# Replacements in a minibinder against a Hyphomicrobiales DUF3024 protein

The starting design was a 63-residue minibinder that sat against the strands of its target, a DUF3024 domain-containing protein from Hyphomicrobiales. All structures and binding changes were computed, and none was confirmed by measurement.

Target: MAATMLGMSMGGKAQPNDLDKRRVERALKTRRRYRYVEPAVQPVPGGYRIESACCSRNIDPDGGIVDIALLLFDEEQGQWDLFRKDHGKGLWAWDCRHARLSAVLDVLTFDEHRKFWQ

Starting design: QRNEFDLSIVEAVAEALPRGDLTLEEFGRQAARRGQDVRDRFFLHILSRIYRATVRAAARRRQ

Modelled complex:
């Protein structure tokens, strides 16, 4: 049976795709901080990498482009993983996992503890 | 364990594996210089996911 190769997973559409990229871009407009710069949503294998011009002296005092978040879809489990950038180590650190893209985007845009928009 | 990974290493491995360009030991040494243990279970999990996504994307372009 070849049904599993048809791409009909619990998570829906293949990632990345144009519709979900636009959903990410739209959600970012509701972010609580860094509203005076426009973040970029870069499609990557399995998801989206979010970058922004740095307006924080804590990360890049010269104002370069910095990583904000990485969204990766787990096709086997039908779950979205959200990662924050640990700028000191240069590593992506797992933050949370949700079944819905909107749920991880709410975490990213609310950013209660400044883990993404540092 | 903090569930962390080096995306640049993951991307490099995902590109090099289909070509046969590097040995696992050579990747291990290069990754270690950047602070990434290639035997780490979280790293391998993320690598597997990104590798499969990369392969599927390449297959879609051929259609």
């Amino acid at each position: 049976m070849a049904a599993t190769m048809l791409g009909m997973s619990m998570g829906g559409k293949a990632q990345p795709n144009d519709l979900d990229k636009r959903r990410v871009e739209r959600a970012l407009k509701t972010r609580r901080r860094y509203r005076y710069v426009e973040p970029a949503v870069q499609p990557v294998p399995g998801g989206y990498r979010i970058e922004s011009a740095c307006c924080s002296r804590n990360i890049d005092p010269d104002g370069g482009i910095v990583d904000i978040a990485l969204l990766l879809f787990d096709e086997e489990q039908g779950q979205w993983d959200l990662f924050r950038k640990d700028h000191g180590k240069g590593l992506w650190a797992w933050d949370c996992r949700h079944a819905r893209l909107s749920a991880v985007l709410d975490v990213l845009t609310f950013d209660e503890h400044r883990k993404f928009w540092q | 364990q903090r569930n962390e990974f080096d995306l640049s290493i993951v991307e490099a491995v995902a590109e090099a594996l289909p070509r046969g360009d590097l040995t696992l030991e050579e990747f291990g040494r290069q990754a270690a210089r950047r602070g990434q243990d290639v035997r780490d279970r979280f790293f391998l999990h993320i690598l597997s996911r990104i590798y499969r996504a990369t392969v599927r994307a390449a297959a879609r372009r051929r259609q």

The binder's short strand paired with a target strand through backbone hydrogen bonds, from N3 to target W94 and from F5 to target W92. Binder F5 also lay against target L70 and F83, while E4 formed a salt bridge with target K89. Along the binder's third helix, F42 and I46 met target F83, and R49, R52 and R56 paired with acidic target residues.

Each round made replacements in the best binder so far, called the reference.

## Round 1

Against the reference, the variant with D to S at position 6, R to E at position 56 and R to D at position 60 was predicted to lose heavily on affinity. Binder D6 had touched target L91, R56 had paired with target E75, and R60 had rested on target A14. The variant could not be placed reliably. Repulsion between binder E56 and target E75 was plausible, but no replacement was isolated.

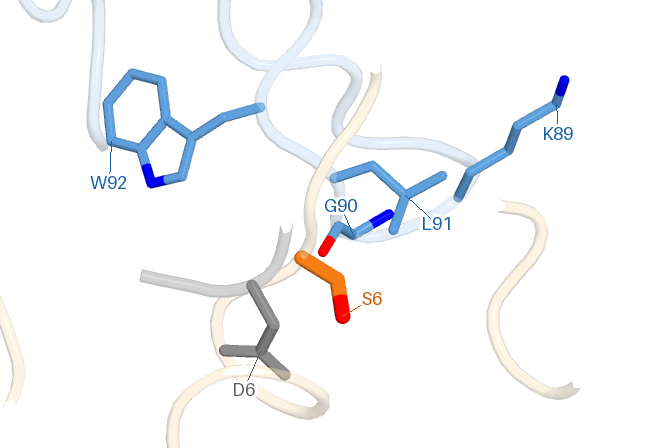
D to S at position 6, with the old side chain gray, the new one orange and target K89, L91 and W92 blue. Dashes in these pictures mark polar contacts in a single prediction; the text follows the consensus of the predictions, so the two can differ.

## Round 2

This round looked at I to L at position 50, and the predicted call was reduced binding. Binder I50 had only grazed target P45 and L72, whereas leucine settled against L72. That closer contact did not explain the loss.

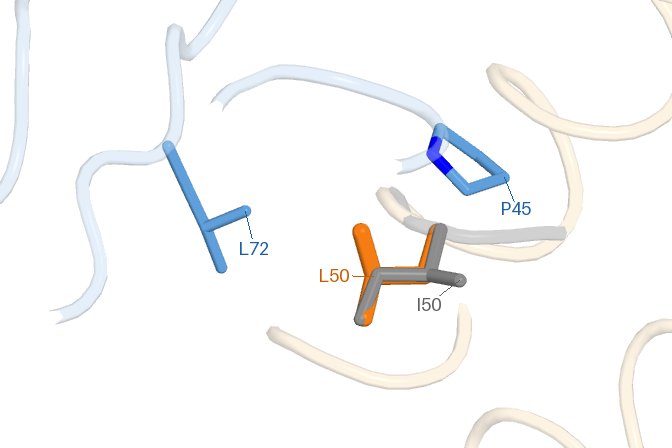
I to L at position 50, beside target P45 and L72.

## Round 3

With R to W at position 2, E to F at position 4 and I to Q at position 46, the modeled association seemed to deteriorate. Binder W2 found no steady partner, F4 touched target K89 without the former salt bridge, and Q46 stayed on target F83. Binder R49 lost its bridge to target D74, which instead hydrogen-bonded to binder H45. Lost charge pairs and a polar group beside an aromatic ring may both have contributed.

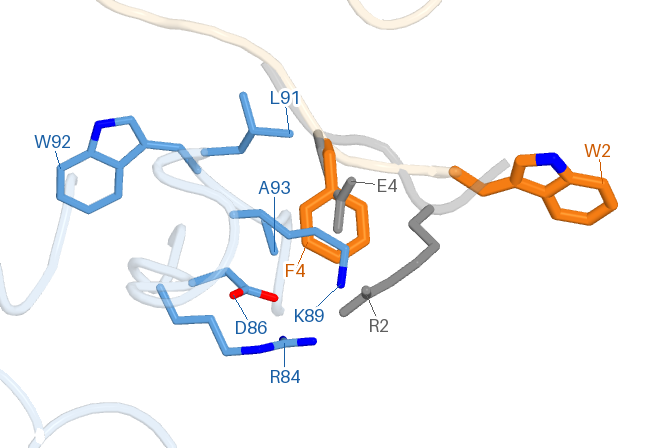
E to F at position 4 and R to W at position 2, with target D86, K89, L91 and A93.

## Round 4

Had R to E at position 2 and A to R at position 53 been adopted, the target would have been held far more weakly, by prediction. Binder E2 made no lasting contact. A53 had rested on target P45, whereas arginine reached target Q15 and E75, and binder I46 came off target F83. The longer side chain may have displaced the helix, although its effect was not isolated.

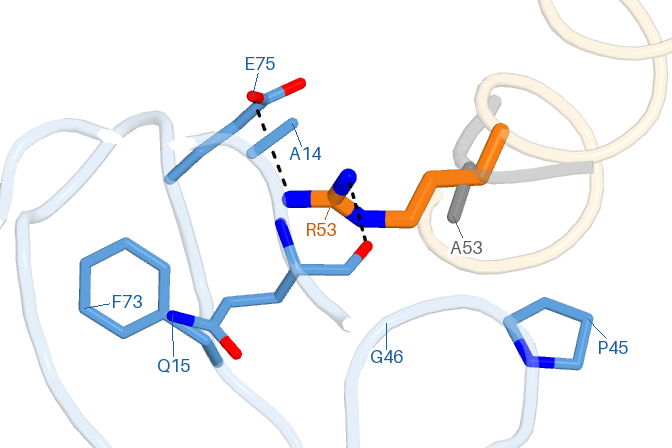
A to R at position 53, with target Q15, P45 and E75.

## Round 5

Modeling suggested that F to L at position 5 with R to N at position 56 greatly loosened binding relative to the reference. No dependable pose emerged. Leucine may have underfilled the ring's place among target L70, F83 and W92, while neutral asparagine could not keep the salt bridge to target E75.

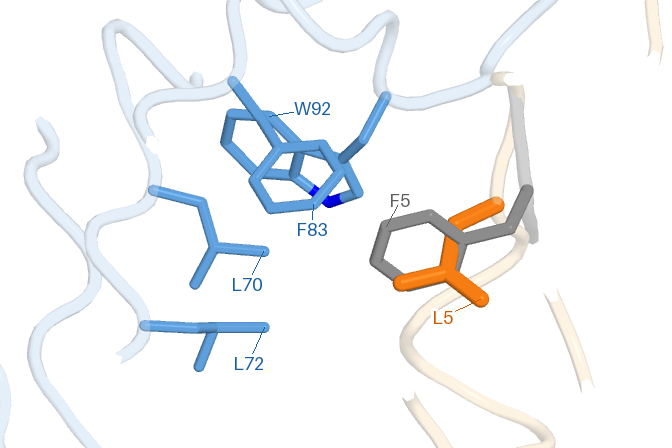
F to L at position 5, among target L70, F83 and W92.

## Round 6

Against the reference, F to M at position 42 lost by a wide margin on predicted affinity. Methionine touched target F83 and W94, as phenylalanine had. Elsewhere, binder I46 gained contact with target L72 and binder R49 lost its bridge to target D74. This hinted at a shifted helix, but left the size of the loss unexplained.

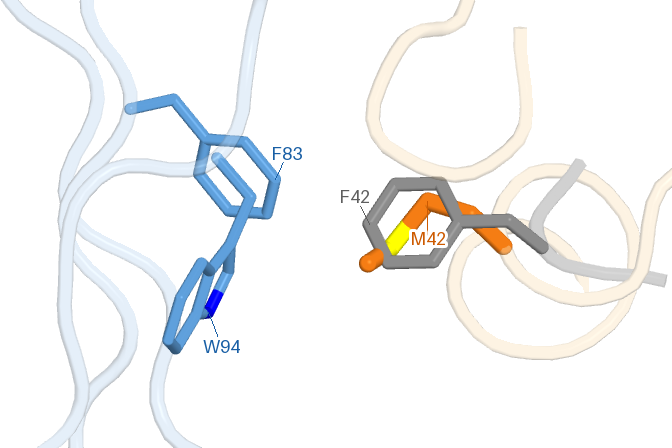
F to M at position 42, beside target F83 and W94.

## Round 7

Next came F to E at position 5, D to E at position 6 and R to K at position 49, and the prediction was sharply reduced binding. The binder's placement became uncertain. Glutamate at position 5 probably suited the hydrophobic patch poorly, and lysine may not have reproduced arginine's links to target D74, D81 and the L72 backbone. The effects could not be separated.

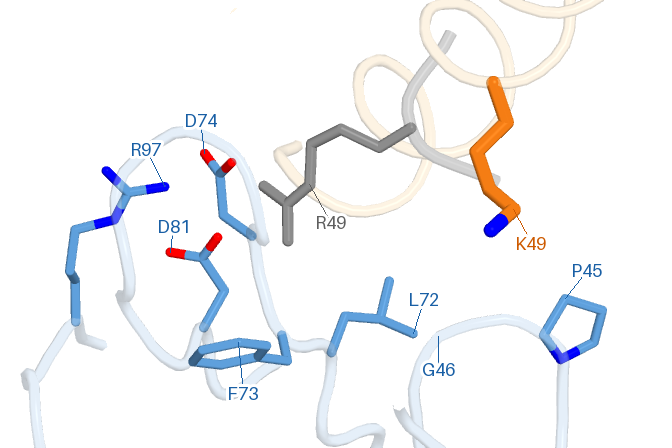
R to K at binder position 49, with target L72, D74, D81 and R97.

## Round 8

With D to F at position 6, the computed association seemed to deteriorate severely. Binder D6 had touched target L91 from the loop between the strand and first helix, and this replacement alone left no trustworthy pose. Aspartate often caps the start of a helix, so its role may have been partly structural.

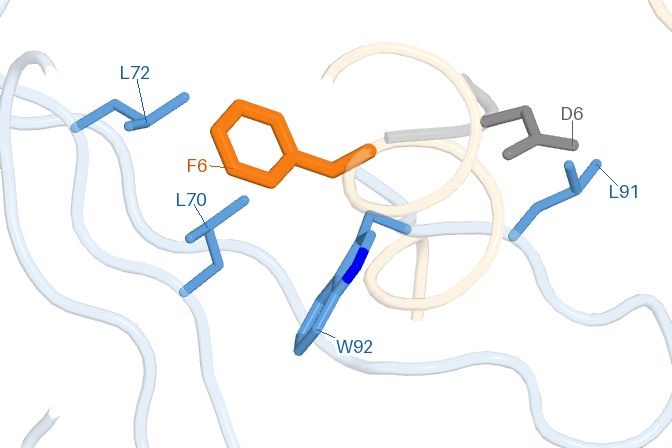
D to F at position 6, laid onto the earlier design's pose near target L91 and W92.

## Round 9

Were N to F at position 3 and S to A at position 8 adopted, the target was expected to be held more tightly. Binder F3 kept the backbone hydrogen bond to target W94, and binder T54 gained contact with target P45. Position 8 had no steady contact before or after. The new ring may have suited target W94, or alanine may have stabilized the first helix. Both replacements entered the reference.

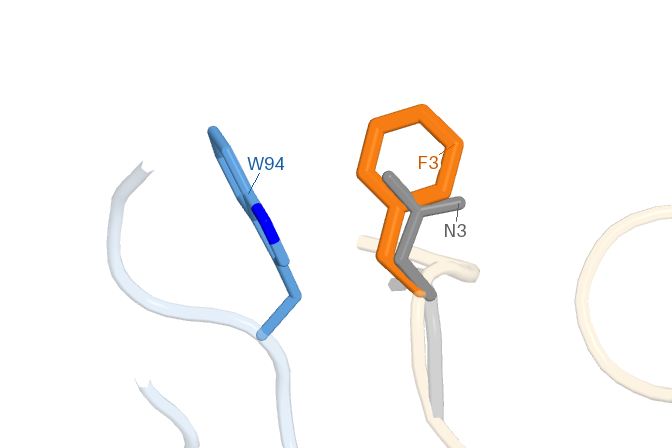
N to F at position 3, beside target W94.

## Round 10

The modeled complex suggested that E to A at position 15, R to D at position 19 and R to A at position 61 together tightened binding. None of these positions steadily touched the target in either design, so the benefit was probably indirect. Binder F42, F43 and I46 gained contacts with target R97, W94 and D81, respectively, while others lapsed, including binder L7 with target W92 and binder F42 with target F83. All three replacements were carried forward.

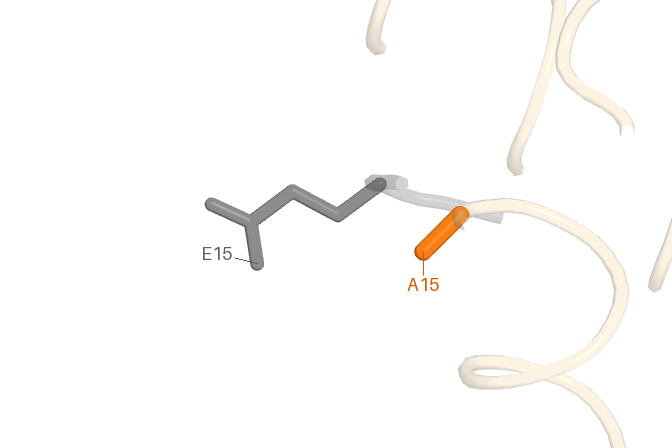
E to A at position 15, with no target residue near enough to draw.

## Round 11

Against the reference, the variant with F to D at position 3 and F to A at position 5 lost badly on computed affinity. The binder's rings had covered target W94, F83 and W92, and without them no reliable complex formed. Both new residues could in principle still make backbone hydrogen bonds, suggesting that strand pairing needed support from side chains.

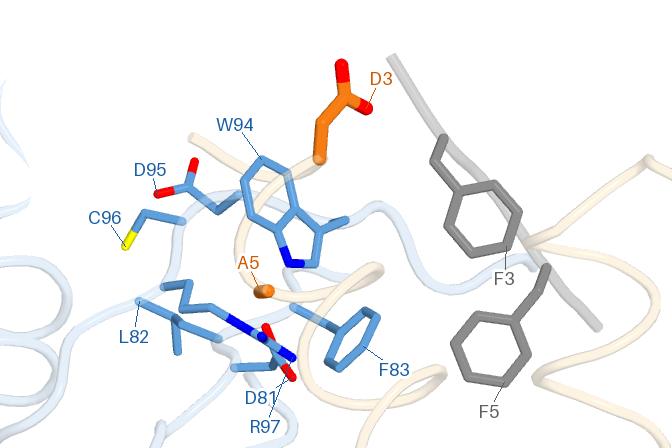
F to A at position 5 and F to D at position 3, laid onto the earlier pose near target F83 and W94.

## Round 12

For D to S at position 6 with A to W at position 53, the predicted call was much weaker binding. Serine only brushed target L91, while tryptophan spread from target P45 onto G46. Binder R49 switched its salt bridge from target E76 to D81, and binder I46 lost contact with that aspartate. Either an altered loop or crowding beside the helix could have been responsible.

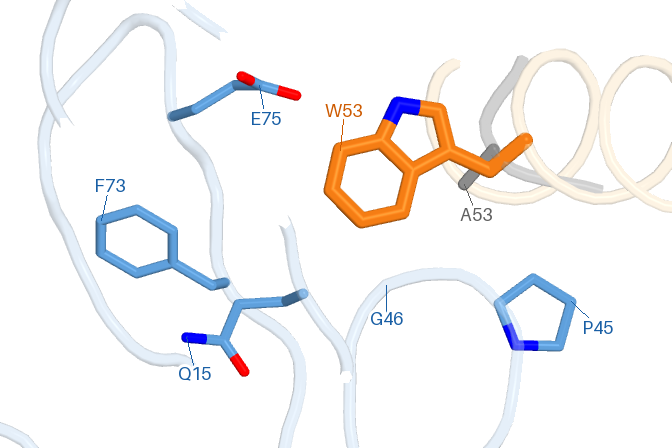
A to W at position 53, with target P45 and G46.

## Round 13

With E to R at position 4, the predicted association seemed to hold. Glutamate had paired with target K89 while lying near the like-charged D86. Arginine paired with target D86 while lying near R84, and kept the packing on L91 and A93. This mixed-charge surface apparently offered either sign a similar bargain. The reference kept E4.

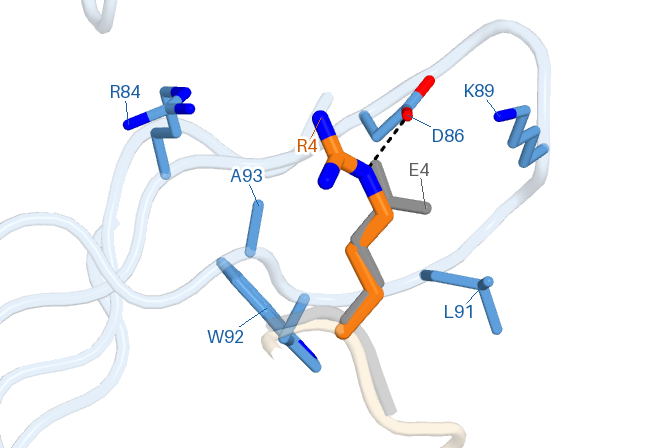
E to R at position 4, with target R84, D86 and K89.

## Round 14

If I to L at position 50 were adopted on this reference, the prediction was a tighter hold on the target. Both side chains lay against target L72, but binder F3 now also reached target F83. The same replacement had lost in round 2, so its value apparently depended on the changes adopted since. L50 joined the reference.

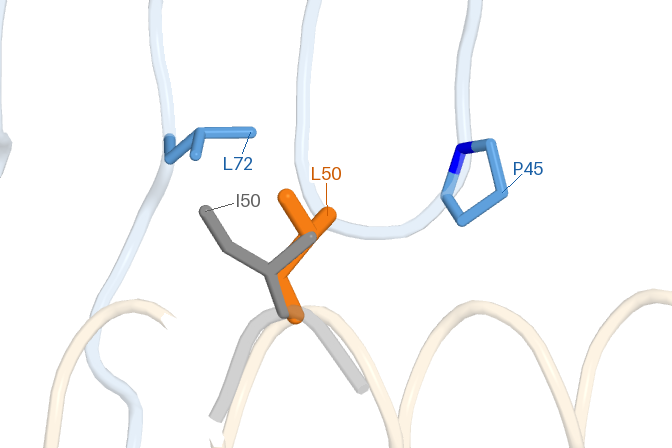
I to L at position 50, with target P45 and L72.

## Round 15

Modeling suggested that D to M at position 6 loosened binding greatly. Binder D6 had rested on target L91, and the variant had no well-defined placement. A flexible hydrophobic side chain thus fared like the ring in round 8, consistent with a need for aspartate's small size or charge in this loop.

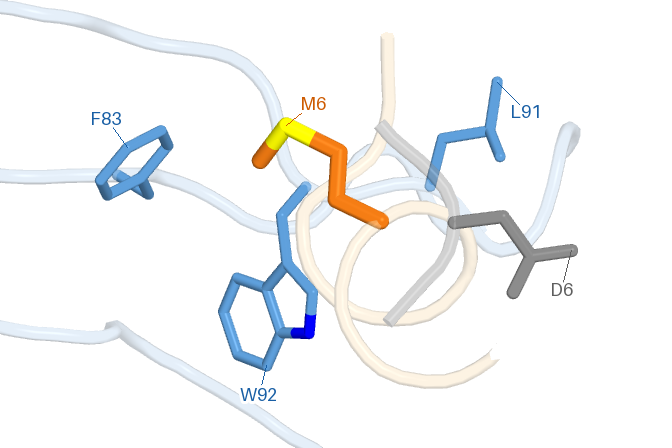
D to M at position 6, laid onto the earlier pose near target F83, L91 and W92.

## Round 16

Against the reference, F to Y at position 42 with T to R at position 54 lost substantially on predicted affinity. Binder F42 had leaned on target W94 and R97, whereas tyrosine only skimmed F83 and W94. Binder R54 made fuller contact with target P45, but F3, F43 and I46 lost packing on target F83, W94 and D81, respectively. Either larger residue may have unseated the helix.

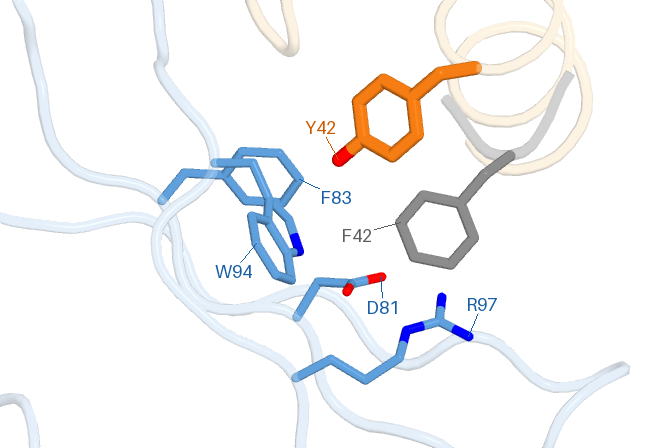
F to Y at position 42, with target F83, W94 and R97.

## Round 17

This round covered L to V at position 7, F to W at position 43 and L to F at position 50, and the computed call was greatly reduced binding. Binder L7 had made only glancing contact, while F43 and L50 had sat on target W94 and L72. No credible pose remained. Larger side chains may have crowded those sites, or valine may have weakened the first helix.

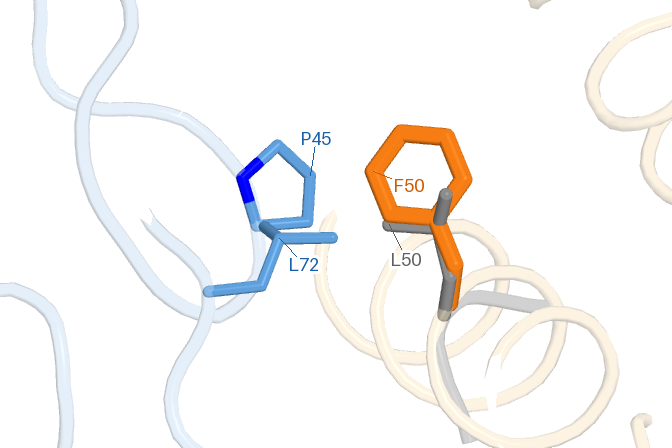
L to F at position 50, beside target P45 and L72.

## Round 18

With F to D at position 42, the modeled association seemed about unchanged. Aspartate gave up the contacts with target W94 and R97, and binder F43 took over from F3 on target F83, perhaps compensating. A ring at position 42 thus appeared dispensable here, though the contacts did not explain why methionine had cost so much on an earlier reference. F42 was retained.

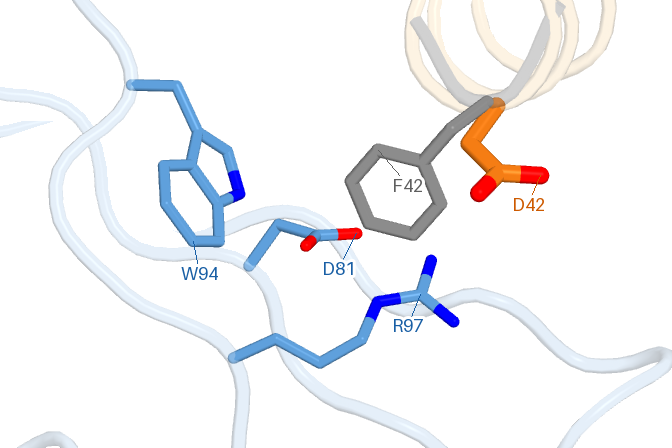
F to D at position 42, with target D81, W94 and R97.

## Round 19

Had E to D at position 4, F to Y at position 5 and D to I at position 6 been adopted, the predicted hold on the target would have been far weaker. These binder positions had engaged target K89, L91 and W92, among others, and the variant could not be positioned with confidence. Losing D6 might have sufficed, given rounds 8 and 15, so the shorter acid and added hydroxyl could not be judged separately.

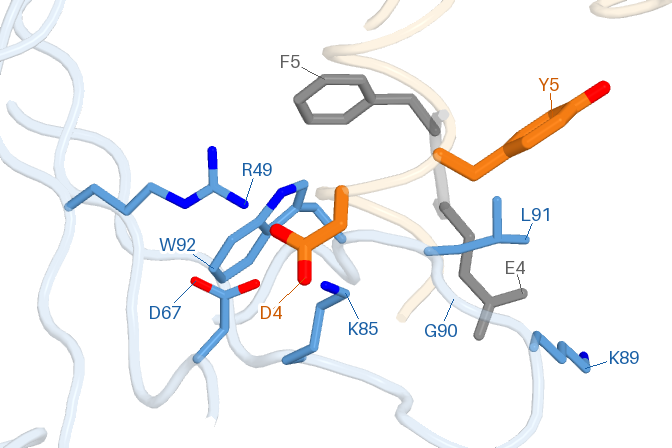
E to D at position 4 and F to Y at position 5, laid onto the earlier pose near target K89, L91 and W92.

## The final design

The best design was the reference from round 14. It carried N to F at position 3, S to A at position 8, E to A at position 15, R to D at position 19, I to L at position 50 and R to A at position 61. It was predicted to bind far better than the start, with a confidently modeled interface.

Final design: QRFEFDLAIVEAVAAALPDGDLTLEEFGRQAARRGQDVRDRFFLHILSRLYRATVRAAARARQ

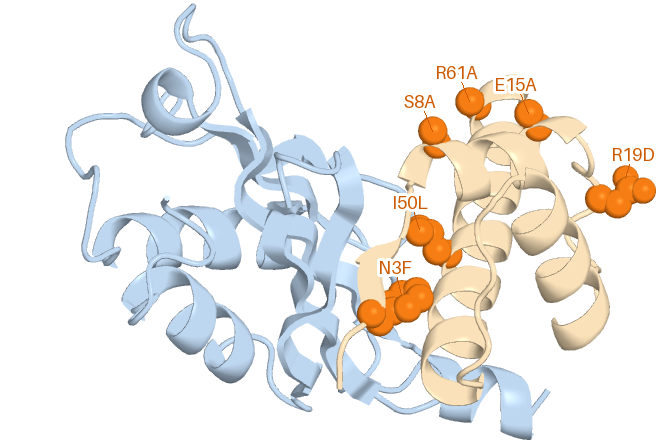
The whole final complex, with the target pale blue, the binder pale orange and side chains that differ from the start as orange spheres.

## What this target wanted from a binder

The predictions favored a short binder strand paired with target W92 and W94, with phenylalanines at positions 3 and 5 covering the hydrophobic surface around target F83. Binder position 4 accepted glutamate or arginine, each finding a charged partner. Aspartate was favored at position 6, beside target L91.

On the third helix, the favored design placed hydrophobic F43 on target W94, I46 on target D81 and F83, and L50 on target L72, although leucine helped only in the later background. Binder R49 supplied a positive charge to target D74 and E76, and the small A53 and A57 lay against target P45. Binder position 42 followed no simple rule, and replacements away from the interface also helped as a group.

The predictions argued most directly against large hydrophobic residues at binder position 6 and, in the starting background, methionine at position 42. Replacing F5 or enlarging A53 always accompanied large predicted losses too, though only ever alongside other replacements.